Reshaping an antibody against a Pseudomonas adhesin

A histidine sits at the very end of the target sequence, from a Pseudomonas adhesin, just beyond a strand that the starting antibody lies across. The binder is an Fv, the paired variable domains of a heavy and a light chain. All structures and binding effects here come from computation, and none from measurement.

The target: MKRLGVPDNAAGRQMLTDHLTRSAKTDGNLINAFSNQYGKFEVRESLFMGPSGKAANFQSTFQVLDDGSRKLSTVIPLH

The starting design: VH: EVQLVESGGGLVQPGGSLRLSCAASGFTFSNYYMVWVRQAPGKGLEWVAFIHSKGGSTYYADTMKGRFTISRDNSKNTLYLQMNSLRAEDTAVYYCTRLDPPFADLDVWGQGTLVTVSS VL: DIQMTQSPSSLSASVGDRVTITCSASSSVLNVYWYQQKPGKSPKPWIYRTEDLASGVPSRFSGSGSGTDFTLTISSLQPEDFATYYCQHQWLGVFTFGQGTKVEIK

In silico complex, binder last:
Amino acid sequence: MKRLGVPDNAAGRQMLTDHLTRSAKTDGNLINAFSNQYGKFEVRESLFMGPSGKAANFQSTFQVLDDGSRKLSTVIPLH
Amino acid sequence: EVQLVESGGGLVQPGGSLRLSCAASGFTFSNYYMVWVRQAPGKGLEWVAFIHSKGGSTYYADTMKGRFTISRDNSKNTLYLQMNSLRAEDTAVYYCTRLDPPFADLDVWGQGTLVTVSS
Amino acid sequence: DIQMTQSPSSLSASVGDRVTITCSASSSVLNVYWYQQKPGKSPKPWIYRTEDLASGVPSRFSGSGSGTDFTLTISSLQPEDFATYYCQHQWLGVFTFGQGTKVEIK
Repeated sequence: MKRLGVPDNAAGRQMLTDHLTRSAKTDGNLINAFSNQYGKFEVRESLFMGPSGKAANFQSTFQVLDDGSRKLSTVIPLH
Repeated sequence: EVQLVESGGGLVQPGGSLRLSCAASGFTFSNYYMVWVRQAPGKGLEWVAFIHSKGGSTYYADTMKGRFTISRDNSKNTLYLQMNSLRAEDTAVYYCTRLDPPFADLDVWGQGTLVTVSS
Repeated sequence: DIQMTQSPSSLSASVGDRVTITCSASSSVLNVYWYQQKPGKSPKPWIYRTEDLASGVPSRFSGSGSGTDFTLTISSLQPEDFATYYCQHQWLGVFTFGQGTKVEIK
């Protein structure tokens, strides 16, 4: 996260969360979708460009709620 | 049934090396992120290392910096922890655990393997 | 990096008591996770994403909180609830545990 210029604080966490929330509305980045006894889930990959001008890919898992909105569960940076 | 079984623990001298293994069964290992967590006798849980489901991304606690290497072989359903330059404070039970991507919790834990570092 | 501080470190309570354990983060976090560990056993997932009970966890357990302050509550302590409880935070593959809270019978 330092390489991207993202602060290691609540503002930095929100900056990434906002990006991931927007990416969940984007077609073409879904790499897996599944359901289990706890609900429906989607795994997406997205490219985030940080304030430094450098970028990284993120793999994120969302729970798909009954109203169609997505709740972020897991975020892992990819090398 | 989902299982994780650690092995490779034992007695080792300070400065020595040890490789831990974790055999996974009952789930598609290559779909899960994996984590090592340790617990010194009578102490709390301490994170050691993380590895992405495909092996490309790894992260370590600062105290293990440069000494420990997490790896995996998805064809053998096995997670590894290579520990070098061991110190007395590395004495602990080492747990293999998996990160459940839907809920982001450590949902399955092995029984642990004891590593003792003493002169 | 985020530090997680649990309070109290240990407590002694009677069967039927309401028990509250707190977990404080050094800066605002999105969620915390709770684990139960009994002596000689591996930890078990207990509460995920702050307030959701893991499979098999009795309804007398609840989780709440936001920002920096989170709680695990047992509404009516039972004999099987003796354990050490750990809070945990994870972000971007980096994990931090609280130091644990040991719950004992008075």

Numbering runs sequentially along each chain instead of following an antibody scheme. Binder residues are marked heavy-chain or light-chain, and the rest belong to the target. Each step mutates the best design so far and is compared with it.

Heavy-chain Phe103, in CDR-H3, rests against the target's Tyr38 and Phe41. Imagine a version that differs only by F103M. How would its affinity compare? It is predicted to be higher, and the mutation stays. Methionine keeps both aromatic partners, and light-chain Tyr48 now meets Tyr38 too. A flexible side chain may settle between these rings more easily than a rigid one.

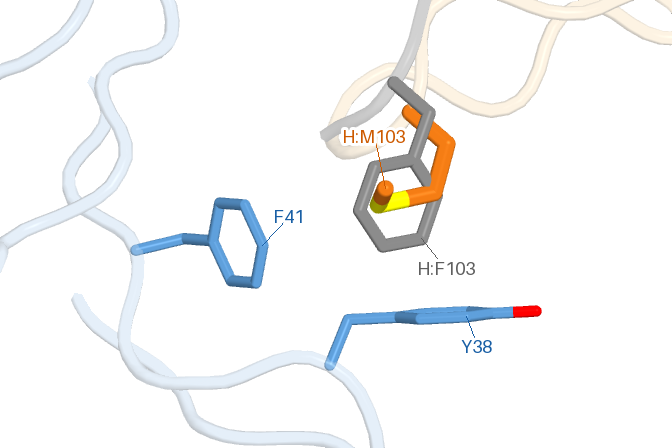
Heavy-chain F103M beside Tyr38 and Phe41, with the old side chain gray, the new one orange and target residues blue. Dashes in these pictures mark polar contacts in a single prediction; the text goes by what most predictions agree on, which may be fewer bonds.

Next door, heavy-chain Ala104 only grazes the target's Ser73 and Thr74, while light-chain Ala54 has no lasting contact. Could A104S/A54P cost the binder some grip? No, the modelled grip tightens, and both are kept. Ser104 hydrogen-bonds to Thr74, whereas Pro54 stays clear of the target. The added hydroxyl is the likelier cause, though the pair is not separated.

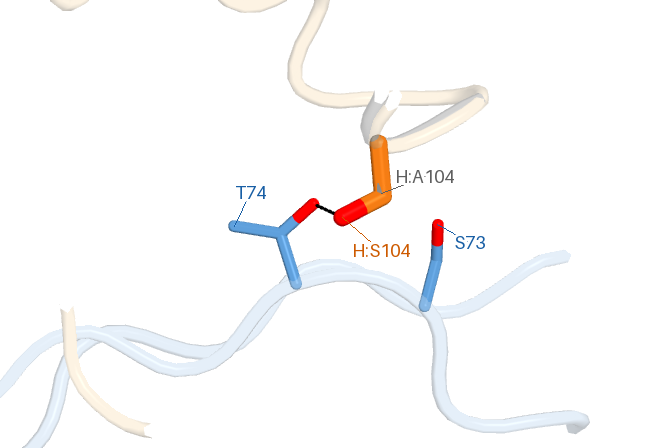
Heavy-chain A104S with the target's Ser73 and Thr74.

Light-chain Gly93, in CDR-L3, brushes the target's Val75 and Ile76. What is the expected affinity change for G93A? An increase, so the alanine is carried forward. It adds only a faint touch on Pro77, too little to explain the gain. Alanine restricts the backbone more than glycine and may steady the loop.

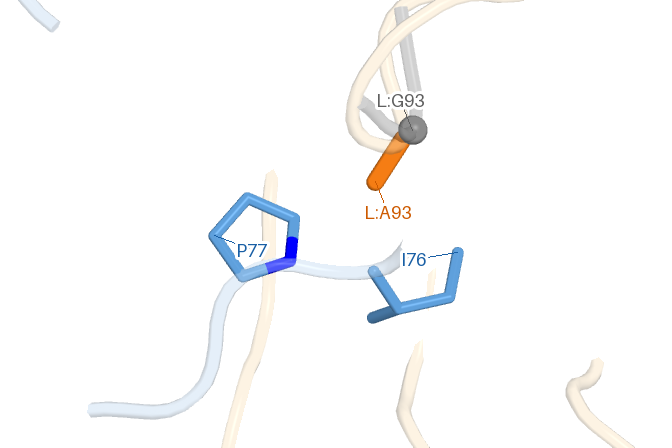
Light-chain G93A near the target's Ile76 and Pro77.

Heavy-chain His52, in CDR-H2, hydrogen-bonds to the target's Gln59 and leans on Leu78. Light-chain Ser55 skims Tyr38. How would a version with H52I/S55R compare? Its predicted affinity is lower, and it is dropped. Isoleucine still meets Leu78 but cannot bond to Gln59, and Arg55 merely grazes Gln37. The missing bond is a plausible cause, although either mutation could contribute.

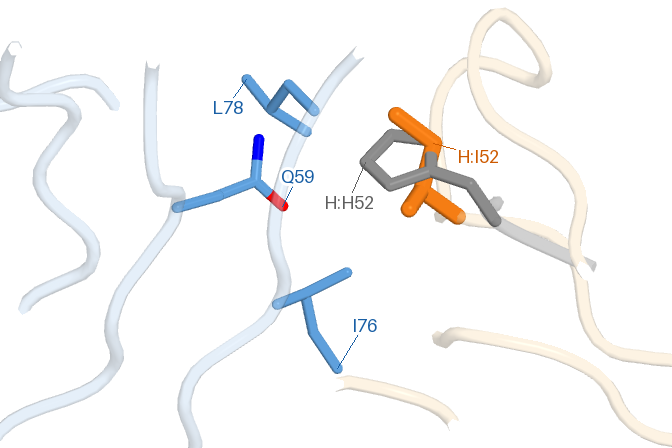
Heavy-chain H52I with the target's Gln59, Ile76 and Leu78.

Heavy-chain Tyr33, in CDR-H1, also bonds to Gln59 and lies against Ile76, while heavy-chain Thr58 lightly touches the terminal His79. Could Y33A/T58H weaken the hold? Yes, the computed hold loosens. Ala33 loses steady contact with the target, and His58 remains marginal. Removing both a hydroxyl and a ring at position 33 probably accounts for more than the other change.

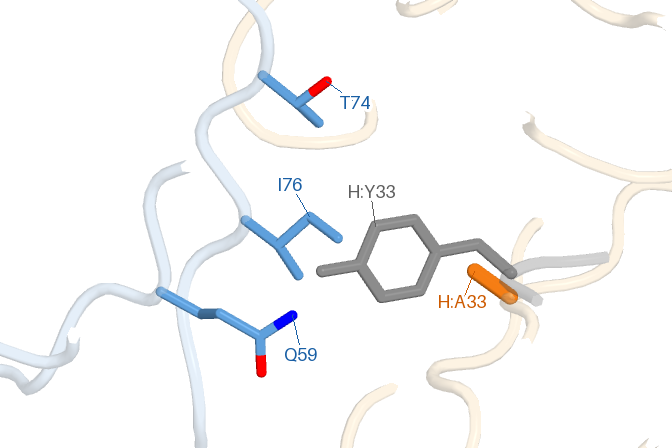
Heavy-chain Y33A with the target's Gln59, Thr74 and Ile76.

Heavy-chain Pro101 sits against the target's Thr61, and its backbone bonds to Ser73 and Thr74. What affinity change is expected from P101R? A large decrease. Arginine retains the backbone bond to Thr74 but loses Ser73 and Thr61. The compact proline ring likely both fits this spot and holds CDR-H3 in shape for bonding to the strand.

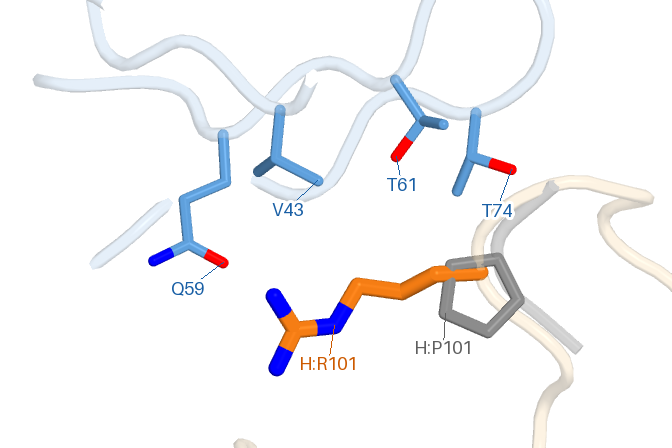
Heavy-chain P101R amid the target's Val43, Gln59, Thr61 and Thr74.

Return to heavy-chain His52, with its bond to Gln59 and contact with Leu78. How would H52L alone compare? Affinity is predicted to be much lower. Leucine lies against Ile76 instead, and heavy-chain Ser57 and Tyr59 lose their bonds to His79. Hydrophobic bulk seems a poor substitute for a ring that can also hydrogen-bond.

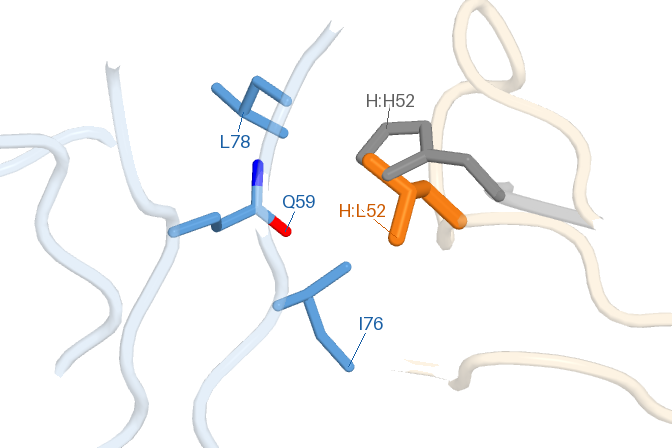
Heavy-chain H52L with the target's Gln59, Ile76 and Leu78.

Heavy-chain Gly56, further along CDR-H2, just brushes His79. Could G56N cost some grip? Yes, the modelled grip slackens. Asparagine makes no firmer contact, although the backbone of heavy-chain Thr58 gains a bond to His79. The contacts do not explain the loss.

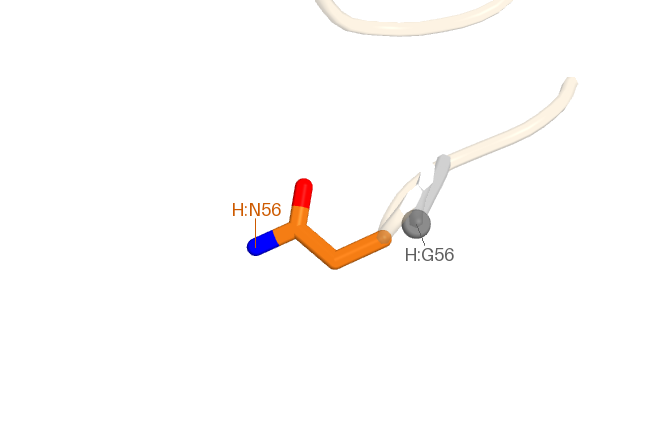
Heavy-chain G56N, with no target residue near enough to draw.

Heavy-chain Tyr59 lies against and bonds to the target's Pro77 and His79. Light-chain Trp91 spreads over Arg13, Leu16 and Val75. What is the expected change for Y59L/W91N? A large decrease. The variant cannot be placed on the target reliably, so its contacts are unknown. Losing broad aromatic surfaces from both chains probably removes too much support, but their shares cannot be told apart.

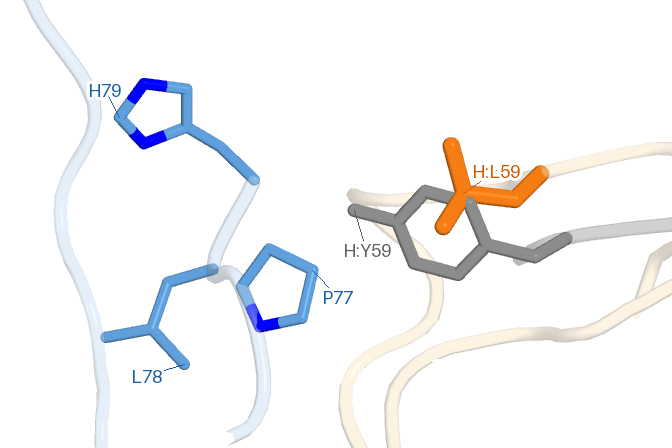
Heavy-chain Y59L with the target's Pro77, Leu78 and His79.

Heavy-chain Tyr33 still engages Gln59 and Ile76, and heavy-chain Met103 lies against Tyr38 and Phe41. Imagine Y33N/M103W: how would it fare? Its computed affinity is much lower. Asn33 hardly reaches its partners. Trp103 keeps both aromatic neighbours, but heavy-chain Pro101 loses its backbone bonds to Ser73 and Thr74. The bulky tryptophan may displace the loop, the short asparagine may leave a gap, or both.

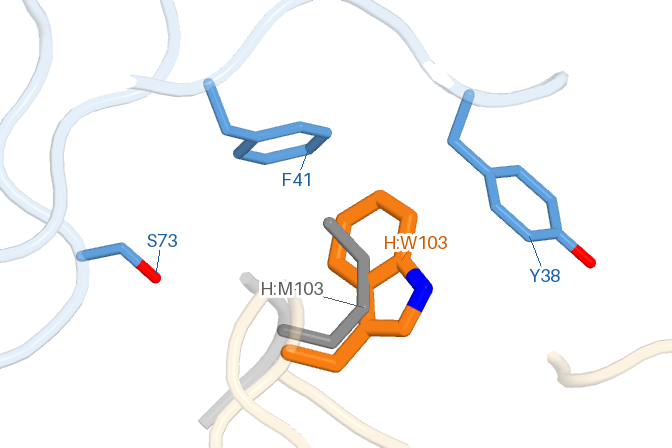
Heavy-chain M103W with the target's Tyr38, Phe41 and Ser73.

Light-chain Ser28, in CDR-L1, bonds through its backbone to Arg13 on a target helix. Could S28T loosen the grip? No, the predicted grip stays about as before, and serine remains. Threonine makes the same bond, presumably because a backbone contact is little affected by an extra methyl group.

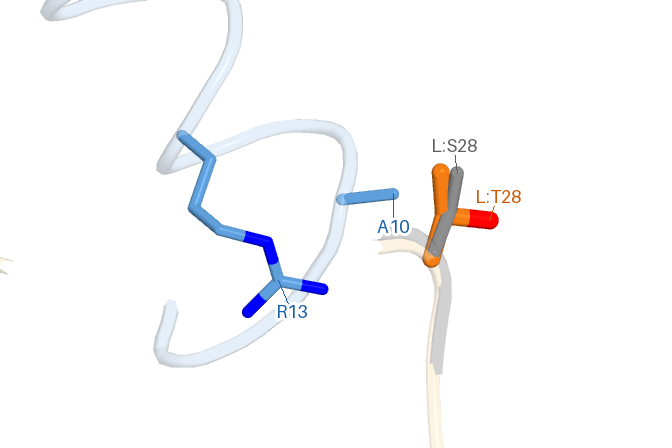
Light-chain S28T near the target's Ala10 and Arg13.

Heavy-chain Gly56 has only its faint touch on His79, and light-chain Asn31 has no lasting contact. What affinity change is expected for G56R/N31D? An increase, and both mutations are adopted. Arg56 forms a salt bridge with the target's Glu45, lies along Leu78 and bonds backbone to backbone with His79. Asp31 stays out of contact. Arginine has the reach and charge that asparagine lacked here, making it the probable contributor, though it is not tested alone.

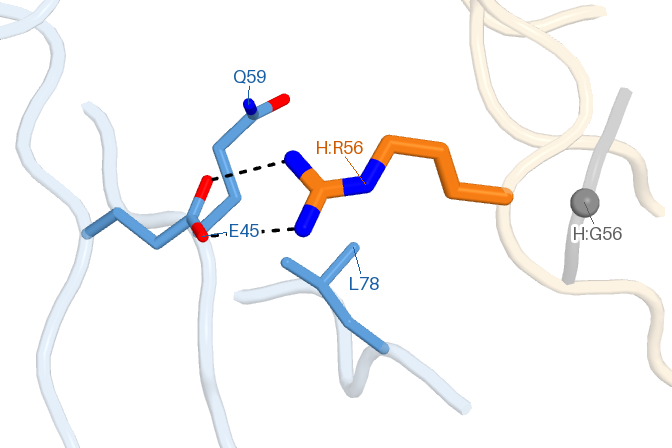
Heavy-chain G56R with the target's Glu45, Gln59 and Leu78.

Light-chain Leu92 nestles among the target's Met1, Leu16, Phe58, Val75 and Pro77, while heavy-chain His52 holds Gln59 and Leu78. How would H52N/L92A compare? Predicted affinity is far lower. Ala92 gains a backbone bond to Val75 but no longer reaches Leu16 or Phe58. Asn52 loses the Gln59 bond, and heavy-chain Arg56 lets go of Glu45, Leu78 and His79. An underfilled hydrophobic pocket and a disturbed CDR-H2 could both be responsible.

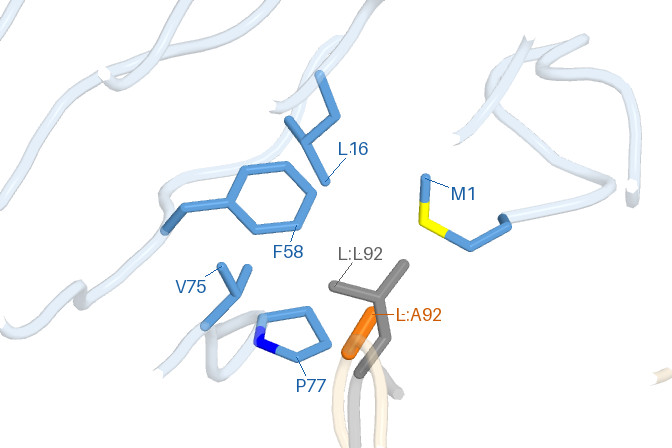
Light-chain L92A among the target's Met1, Leu16, Phe58, Val75 and Pro77.

Heavy-chain Pro102 rests on the target's Phe34 and Phe41, with a backbone bond to Ser73. Could P102D cost some grip? Yes, the computed grip loosens. Aspartate bonds to Asn32 and still meets Phe34, but gives up Phe41 and Ser73, and contacts shift elsewhere too. A charged group probably suits this aromatic patch less well than proline's nonpolar ring.

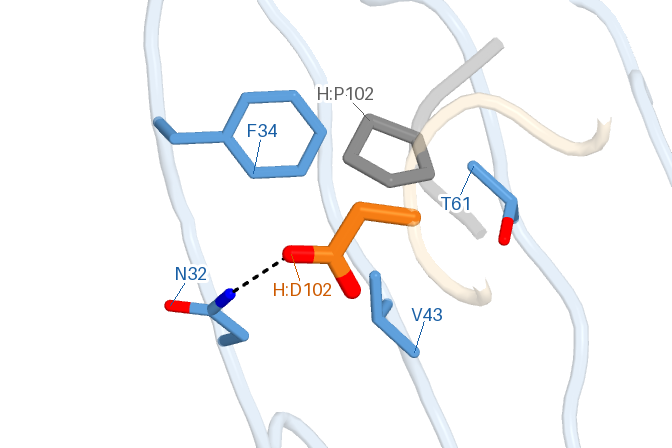
Heavy-chain P102D with the target's Asn32, Phe34, Val43 and Thr61, the old binder laid onto the new pose.

Heavy-chain Asp100 only skims the target's Thr74, and light-chain Ser55 now has no steady contact. What is the expected change for D100P/S55A? A large decrease. Ala55 gains a backbone bond to Gln37, but Pro100 is out of contact, heavy-chain Pro101 loses Thr61 and Ser73, and heavy-chain Tyr33 loses Thr74. Proline at position 100 may bend CDR-H3 away from its fit.

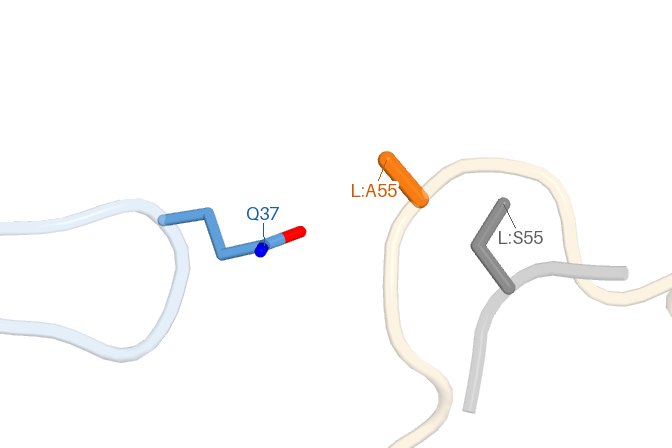
Light-chain S55A beside the target's Gln37.

Light-chain Gln90 grazes the target's Val75, as heavy-chain Asp100 does Thr74. How would D100P/Q90R compare? Its modelled affinity is lower. Arg90 comes to rest against Thr74, yet heavy-chain Pro101 and Tyr33 lose the same contacts as in the previous step. That repetition points to the shared D100P, suggesting that a residue with little target contact can still shape its neighbours.

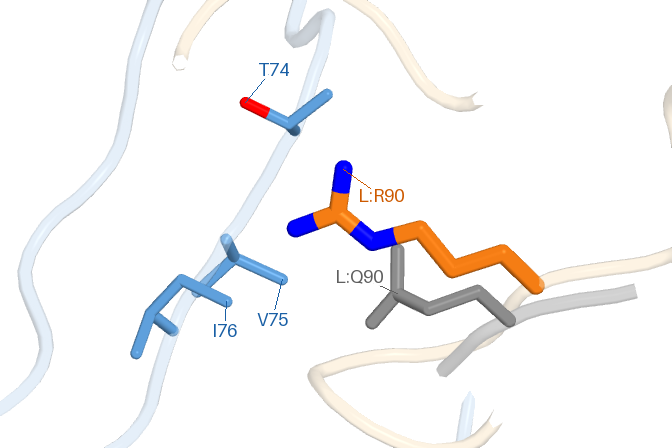
Light-chain Q90R with the target's Thr74, Val75 and Ile76.

Heavy-chain His52 continues to bridge Gln59 and Leu78. Could H52S weaken the hold? Yes, the predicted hold is far weaker. Serine makes no lasting contact, and backbone bonds vanish from heavy-chain Arg56 to His79 and from heavy-chain Pro101 to Ser73. Taken with the isoleucine, leucine and asparagine variants, this suggests that the position needs histidine's shape and hydrogen bonding together.

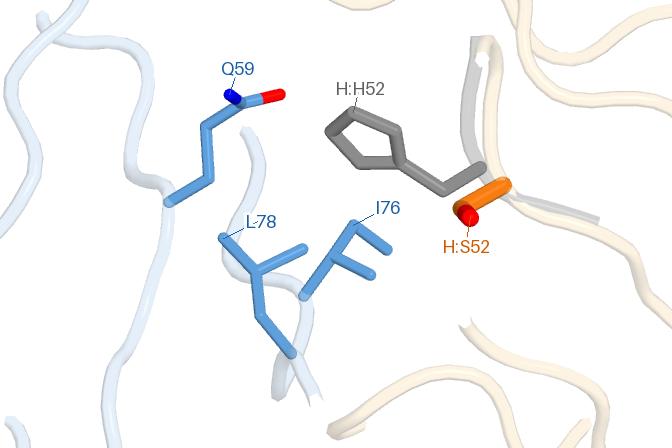
Heavy-chain H52S with the target's Gln59, Ile76 and Leu78.

The best design overall carries heavy-chain G56R/F103M/A104S and light-chain N31D/A54P/G93A. It is predicted to bind far better than the start, with moderate confidence in the modelled interface.

Its sequence: VH: EVQLVESGGGLVQPGGSLRLSCAASGFTFSNYYMVWVRQAPGKGLEWVAFIHSKGRSTYYADTMKGRFTISRDNSKNTLYLQMNSLRAEDTAVYYCTRLDPPMSDLDVWGQGTLVTVSS VL: DIQMTQSPSSLSASVGDRVTITCSASSSVLDVYWYQQKPGKSPKPWIYRTEDLPSGVPSRFSGSGSGTDFTLTISSLQPEDFATYYCQHQWLAVFTFGQGTKVEIK

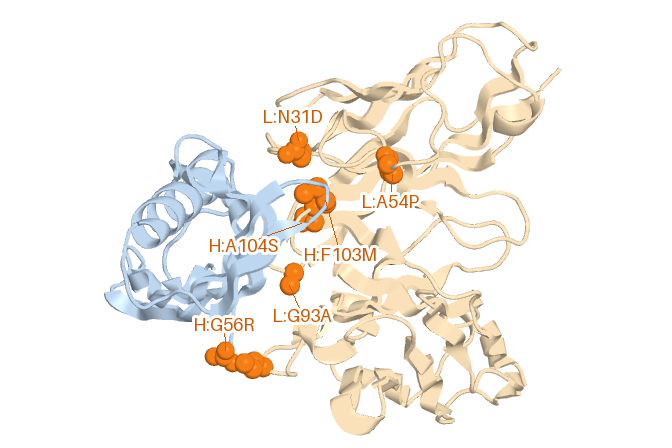
The final complex, with the target pale blue, the binder pale orange and side chains that differ from the start as orange spheres.

The predictions favor a binder that follows the target from Ser73 to His79 and engages the patches on either side. Around Gln59, Ile76 and Leu78, they favor hydrogen-bonding rings, with histidine at heavy-chain 52 and tyrosine at heavy-chain 33. Heavy-chain Tyr59 covers Pro77 and His79, and a long, positive side chain at heavy-chain 56 reaches Glu45. In CDR-H3, they favor keeping heavy-chain Asp100, Pro101 and Pro102, followed by a flexible methionine against Tyr38 and Phe41 and a small hydroxyl for Thr74. The hydrophobic patch around Leu16, Phe58 and Val75 appears to want the bulk of light-chain Trp91 and Leu92, with alanine at light-chain 93, although the first two are changed only alongside other mutations.

The predictions argue against shrinking these large side chains, replacing heavy-chain His52 with an aliphatic or small polar residue, putting charges in place of the CDR-H3 prolines, or adding another proline just before them.